Interviewer: The target is a PH domain-containing protein from Nevskiales: MLGRMAKSVKDGALAVGLRAYVNDKLKEYGEVLDCQIDTSKNTLSLRAQLRGDPQPVSATIKRYELEREDGEVYFSIKAVETSREWVTLLLNKLLIGRRFKIPSKVAGLL

The starting minibinder is: SKELAQQFELIIELAYLNGGVLDFKASQYYDALKEAYEEEYGVSVDNLSEEEFFRLVIEEEAEYLSKKYGEPIEFDFYIENGYVYVKKVEN

This is the structural model for those sequences.
């Protein structure tokens, strides 16, 4: 109960949650194929398949913040970067200013 | 393993916290959850189908989360093409 949790446990669960969250925001434009989180390297990445484009786009979450409000902890994306400028603008528009809740136990490991 | 069972528990908690539908590959978690369950309770669940077993562990996690968050929590779920789809029941 030390609250210590293997980094792989936290990263794996957050990746599932983040993929689902981004999929919901992206659903009219495509889908998220893969999400990888490695908090030891401070890296969060996605691969997305956009409608009408056969080549998946890789995206990196360059900056995120943990926000605490009324006893809740939220993961808030602040900057996303991709190899295509218009995709970068789209993802930033869809994701910035939005947040999802995470368990406080997991937040303490970030 | 224990790590995958813990990961499953966190995934279910994330489904509660955020709503919407989460999905994960059943085969990634099934063996680890079954092993953890049988070790903890000293019983076999070999007589349960995959769907019956996931219902058992999701309902158990819902009960734990209900106590943790102080409100009734239930999940709908289904298995399709090897993936488990989970969503918090809304009132």
């Amino acid at each position: 109960m030390l609250g210590r949790m293997a980094k792989s446990v936290k990263d794996g669960a957050l990746a599932v949650g983040l993929r689902a969250y981004v999929n919901d925001k992206l659903k009219e434009y495509g889908e998220v194929l893969d999400c990888q989180i490695d908090t030891s390297k401070n890296t969060l990445s996605l691969r997305a398949q956009l409608r009408g484009d056969p080549q998946p786009v890789s995206a990196t979450i360059k900056r995120y913040e943990l926000e605490r409000e009324d006893g809740e902890v939220y993961f808030s994306i602040k900057a996303v970067e991709t190899s295509r400028e218009w995709v970068t603008l789209l993802l930033n528009k869809l994701l910035i200013g939005r947040r999802f809740k995470i368990p406080s136990k997991v937040a303490g490991l970030l | 393993s224990k790590e995958l069972a813990q990961q499953f528990e966190l995934i279910i908690e994330l489904a509660y916290l955020n709503g919407g539908v989460l999905d994960f590959k059943a085969s990634q978690y099934y063996d680890a959850l079954k092993e953890a369950y049988e070790e903890e309770y000293g019983v076999s669940v070999d007589n349960l189908s995959e769907e019956e077993f996931f219902r058992l562990v999701i309902e158990e996690e819902a009960e734990y989360l209900s106590k943790k968050y102080g409100e009734p929590i239930e999940f709908d779920f289904y298995i399709e093409n090897g993936y488990v789809y989970v969503k918090k029941v809304e009132n």

Designer: Every structure and binding outcome here is a prediction from modeling, not a measurement.

Interviewer: Take L22K. Binder Leu22, on the first strand, only grazes target Val16, Gly17 and Ala20. What happens?

Designer: Predicted affinity falls sharply, and no reliable binding arrangement emerges. Lysine probably suffers beside a nonpolar patch that offers its charge no partner.

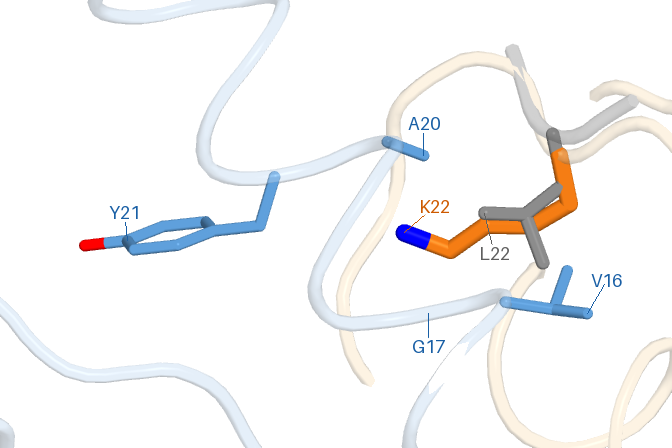
Binder L22K, overlaid on the earlier pose, near target Val16, Gly17, Ala20 and Tyr21, with the old side chain gray, the new orange and the target's residues blue. The close-ups each come from a single predicted structure, whose polar contacts are dashed; only those that persist from model to model count as bonds in the text.

Interviewer: What about L10H, in the binder's first helix, where leucine rests against target Met5 and Ala13?

Designer: The calculation strongly disfavors it, and the pose becomes uncertain. A polar ring is likely a poor substitute for leucine against these greasy side chains.

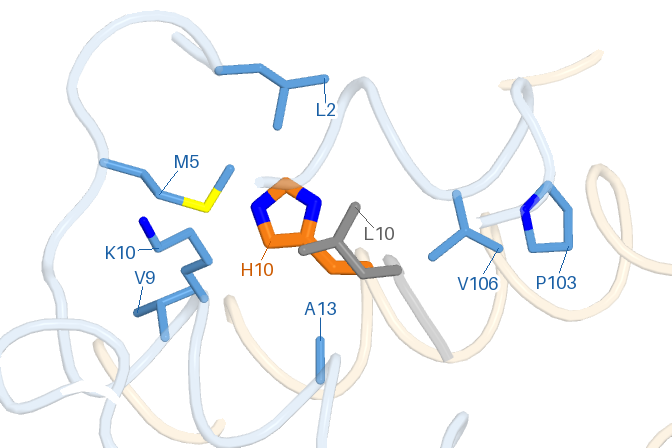
Binder L10H near target Met5, Ala13 and Val106.

Interviewer: L17N changes a leucine in the same helix that has no consistent target contact.

Designer: It is predicted to be tolerated, with little change. Asn17 reaches target Lys101, but binder Glu3 loses its hydrogen bond to target Ser8, and binder Lys68 nears the like-charged target Lys105. Gains and losses may cancel. The starting design remains the running best.

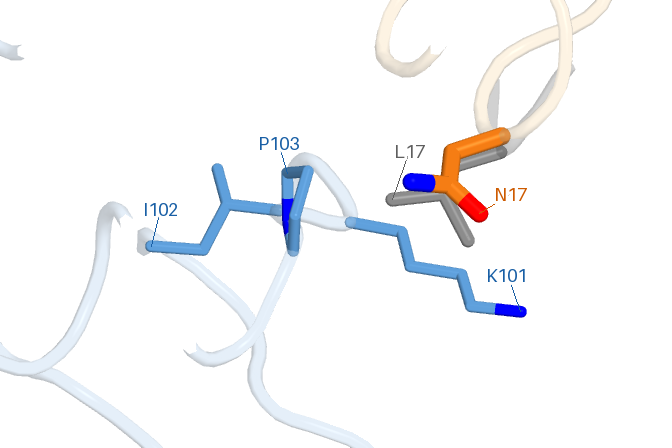
Binder L17N beside target Lys101, Ile102 and Pro103.

Interviewer: And Q7E? Binder Gln7, also in that helix, hydrogen-bonds to the backbone of target Ser8 and lies against Gly12 and Ala13.

Designer: Predicted affinity rises, and this becomes the running best. Glu7 keeps the contacts with target Gly12 and Ala13, but both it and binder Glu3 lose their hydrogen bonds to target Ser8. The contacts don't explain the gain.

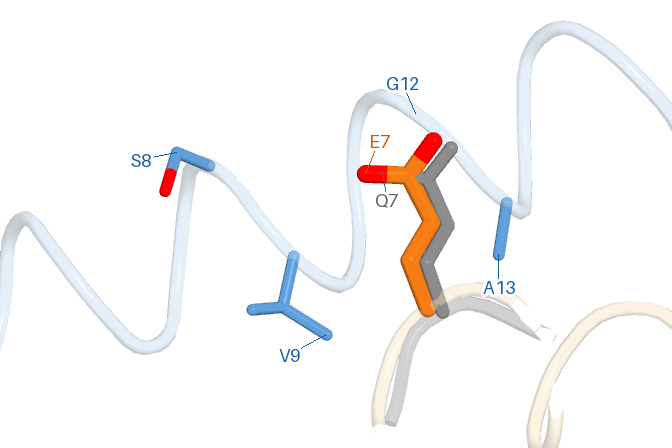
Binder Q7E with target Ser8, Val9, Gly12 and Ala13.

Interviewer: D23E lengthens an acid on the binder's first strand. Asp23 forms a salt bridge with target Arg19.

Designer: This is expected to be a much weaker binder. The bridge survives, but Glu23 approaches target Glu31, the pose shifts, and the binder's first helix loses contacts with target Ala13, Pro103 and Val106. The extra carbon may bring repulsion and force a poorer alignment.

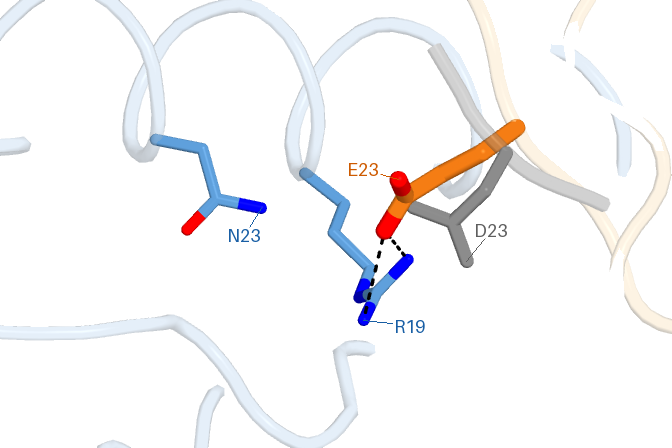
Binder D23E near target Arg19 and Asn23.

Interviewer: This step combines G20I in a loop, Q28R in the second helix and V45A in another loop. None of the old residues holds a lasting target contact.

Designer: The calculation strongly favors the trio, and all three enter the running best. Only Ile20 reaches the target, nestling against its Ala20 and Tyr21. That added hydrophobic packing is a plausible cause, though this step cannot separate the substitutions.

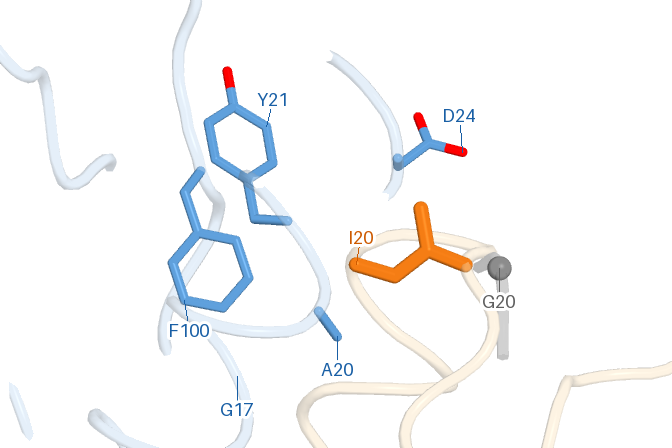
Binder G20I with target Ala20, Tyr21 and Asp24.

Interviewer: How does I11V fare? Binder Ile11, in the first helix, meets target Ala13 and Val16.

Designer: Predicted affinity hardly moves, so isoleucine stays. Valine reaches both partners, although binder Leu22 loses touch with target Val16. Either branched side chain seems sufficient.

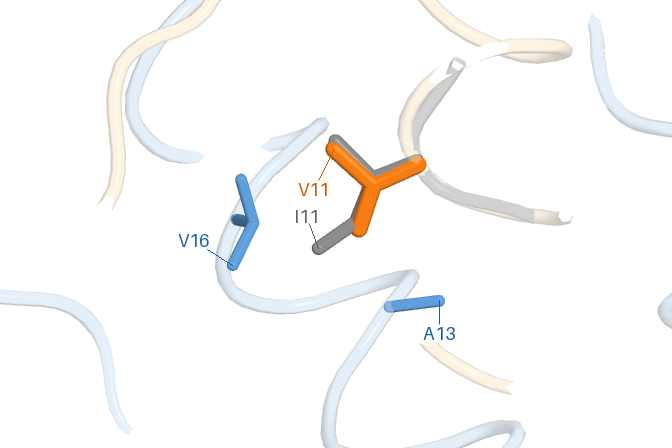
Binder I11V against target Ala13 and Val16.

Interviewer: Consider E13L, L14Y and N18D together, all in the first helix. Glu13 touches target Pro103, and Leu14 touches target Ala13, Phe100 and Ile102. Asn18 lies against target Phe100 and Lys101, hydrogen-bonding to the latter's backbone.

Designer: The combination is predicted to be very damaging. Leu13 merely brushes target Leu109, Tyr14 meets target Ala13, Leu14 and Leu109, and Asp18 has no stable partner. Binder Leu17 also loses target Lys101 and Ile102. Losing the hold on that target loop probably matters, but no single substitution can be blamed.

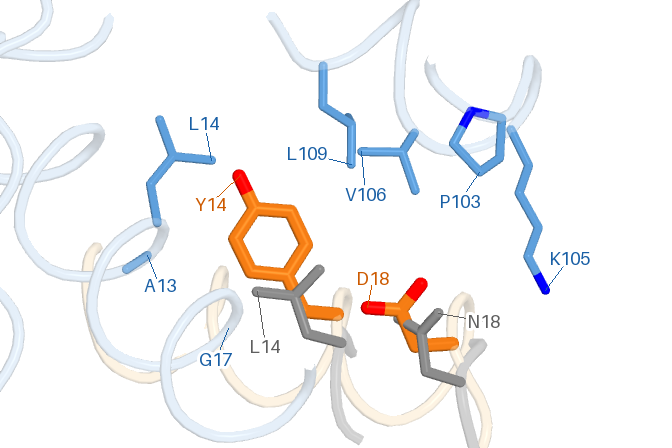
Binder L14Y and N18D near target Ala13, Leu14 and Leu109.

Interviewer: What of E7Q, N18P and I20G? Binder Glu7 sits against target Gly12 and Ala13, Asn18 against target Phe100 and Lys101, and Ile20 against target Ala20 and Tyr21.

Designer: Predicted affinity drops steeply. Gln7 keeps those neighbors, while Pro18 and Gly20 make no dependable contact. Proline may disturb the helix and glycine removes a packing side chain, but their shares of the loss are unresolved.

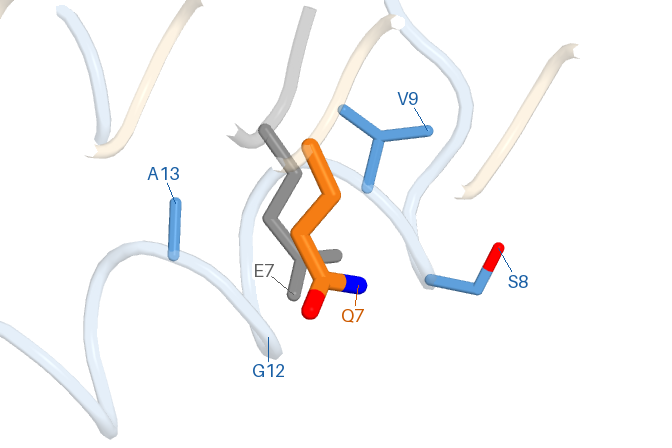
Binder E7Q beside target Ser8, Val9, Gly12 and Ala13.

Interviewer: E13T is a single substitution at the binder glutamate that touches target Pro103.

Designer: The calculation disfavors it. Thr13 has no regular contact, and binder Leu10, Leu14 and Leu17 lose target Val106, Ile102 and Lys101, respectively, despite a few new contacts elsewhere. Threonine may be too short to reach the proline, and it is less comfortable in a helix.

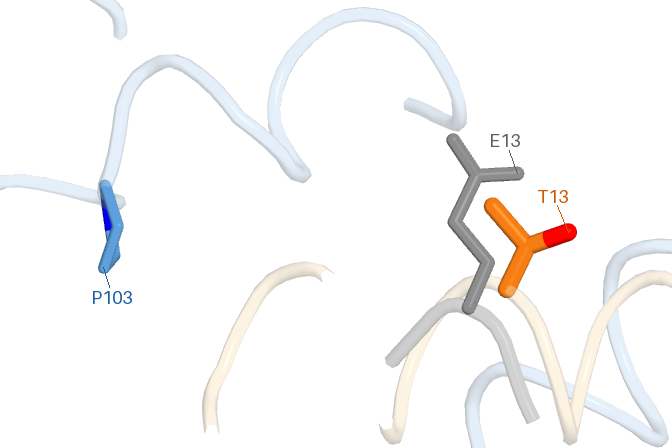
Binder E13T near target Pro103.

Interviewer: And E7I, replacing the glutamate that lies against target Gly12 and Ala13?

Designer: Expect a far weaker binder, according to the prediction. Ile7 leaves both residues and touches target Val9 instead. A side chain that branches so near its backbone may fit badly against this shallow face of the target helix.

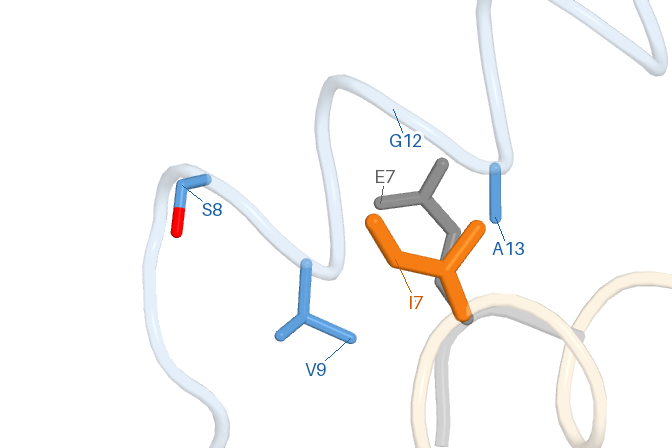
Binder E7I with target Val9, Gly12 and Ala13.

Interviewer: What does E7Q do alone, at that same contact with target Gly12 and Ala13?

Designer: Predicted affinity is essentially unchanged, and Glu7 stays. Gln7 hydrogen-bonds to the backbone of target Ser8 and touches Val9 and Gly12. Glutamate's earlier advantage thus appears to depend on the rest of the design. This also suggests that N18P, I20G or both caused the loss when the three were combined.

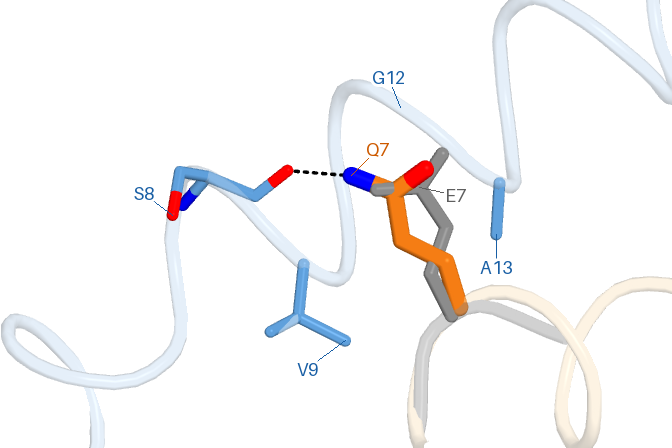
Binder E7Q alone, with target Ser8, Val9 and Gly12.

Interviewer: I20A shortens the binder loop residue that leans on target Ala20 and Tyr21.

Designer: It is predicted to be damaging. Alanine maintains neither contact, presumably for lack of reach. That supports a contribution from Ile20 to the earlier three-substitution gain, without showing that it supplied all of it.

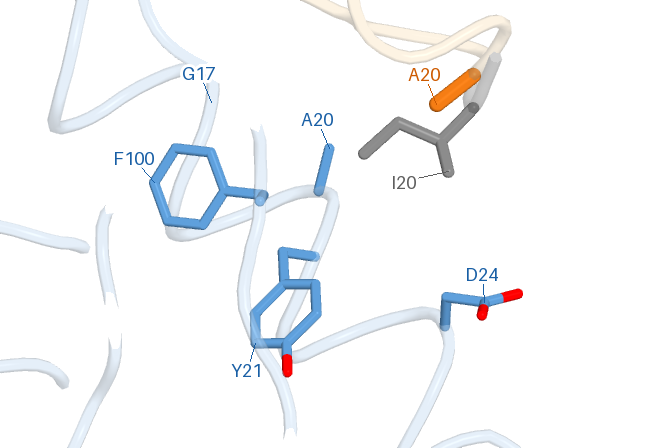
Binder I20A facing target Ala20 and Tyr21.

Interviewer: Take L10D. In the running best, binder Leu10 contacts target Met5, Ala13 and Val106.

Designer: Predicted affinity falls a long way. Asp10 forms salt bridges with target Lys10 and Lys105 and still touches Val106, but it loses Met5 and Ala13. The ion pairs apparently cannot repay the lost hydrophobic packing and the cost of pulling a charge from water. Histidine's result also points to a nonpolar preference here.

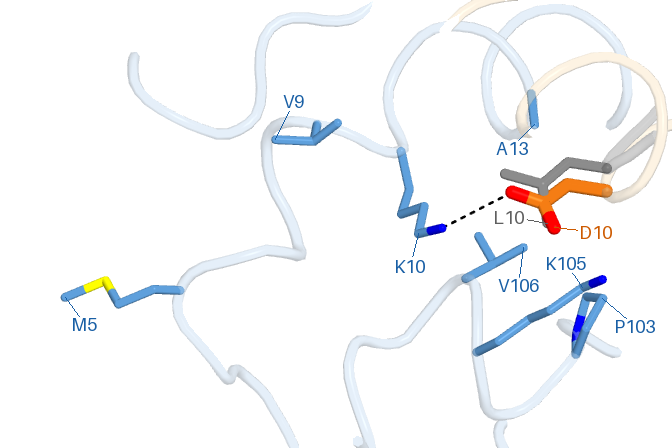
Binder L10D among target Lys10, Lys105 and Val106.

Interviewer: How about N18I? Binder Asn18 touches target Phe100 and Lys101 and hydrogen-bonds to the Lys101 backbone.

Designer: The calculation neither favors nor disfavors it, so Asn18 is retained. Ile18 only skims target Gly17, Tyr21 and Val106, while binder Leu14 loses target Ile102 and gains Leu109. The hydrogen bond seems dispensable, so its loss alone probably doesn't explain the combinations containing aspartate or proline here.

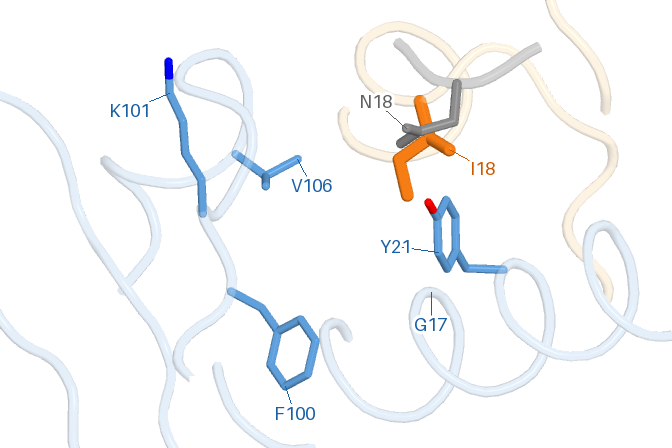
Binder N18I near target Gly17, Tyr21, Phe100 and Lys101.

Interviewer: And L22I? Binder Leu22 now rests on target Val16, Gly17 and Ala20.

Designer: This is expected to be a stronger binder, and it becomes the running best. Ile22 contacts only target Ala20, so added packing doesn't account for it. Isoleucine's branching suits strands and may steady this one, while staying nonpolar, unlike lysine.

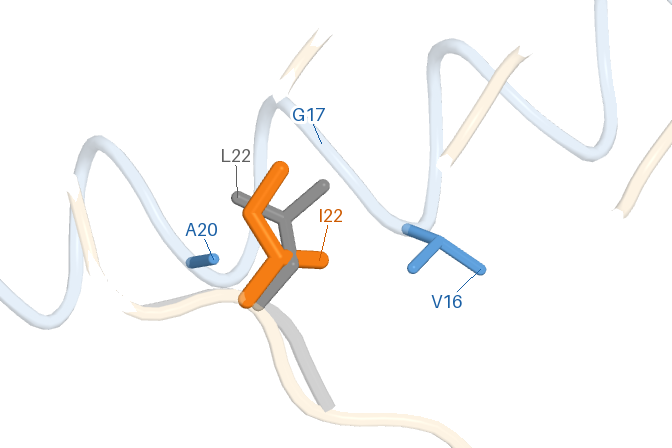
Binder L22I beside target Val16, Gly17 and Ala20.

Interviewer: Which design is best overall?

Designer: The one carrying Q7E, G20I, L22I, Q28R and V45A. Its modeled interface is confident, and its predicted affinity is far above that of the start.

Its sequence is: SKELAQEFELIIELAYLNGIVIDFKASRYYDALKEAYEEEYGVSADNLSEEEFFRLVIEEEAEYLSKKYGEPIEFDFYIENGYVYVKKVEN

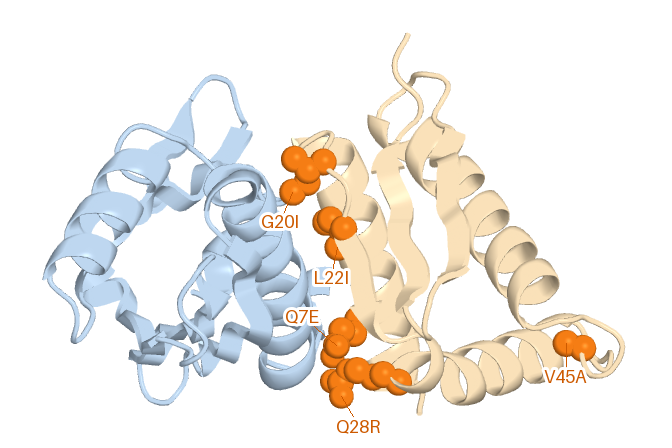
The final complex, with the target pale blue, the binder pale orange and the side chains that differ from the start as orange spheres.

Interviewer: What does this target want from a binder?

Designer: The predictions favor a largely hydrophobic face spanning the target helix around Ala13 and the loop around Phe100 to Pro103. Binder Leu10, Ile11, Leu14 and Leu17 supply it. Leucine is preferred at 10, and valine can serve at 11. Leu14 has no test of its own, and asparagine at 17 is tolerated in the starting design.

Farther along, they favor isoleucine at binder positions 20 and 22, covering target Ala20 and, from position 20, Tyr21 and Asp24. Among the binder's polar positions, they favor glutamate or glutamine at 7, glutamate at 13 against target Pro103, and the short aspartate at 23 for target Arg19. Position 18 accepts asparagine or isoleucine.

In the binder, the predictions argue against histidine or aspartate at 10, lysine at 22, isoleucine at 7, threonine at 13, a small residue at 20 and a longer acid at 23. They favor keeping the nonpolar packing over trading it for salt bridges.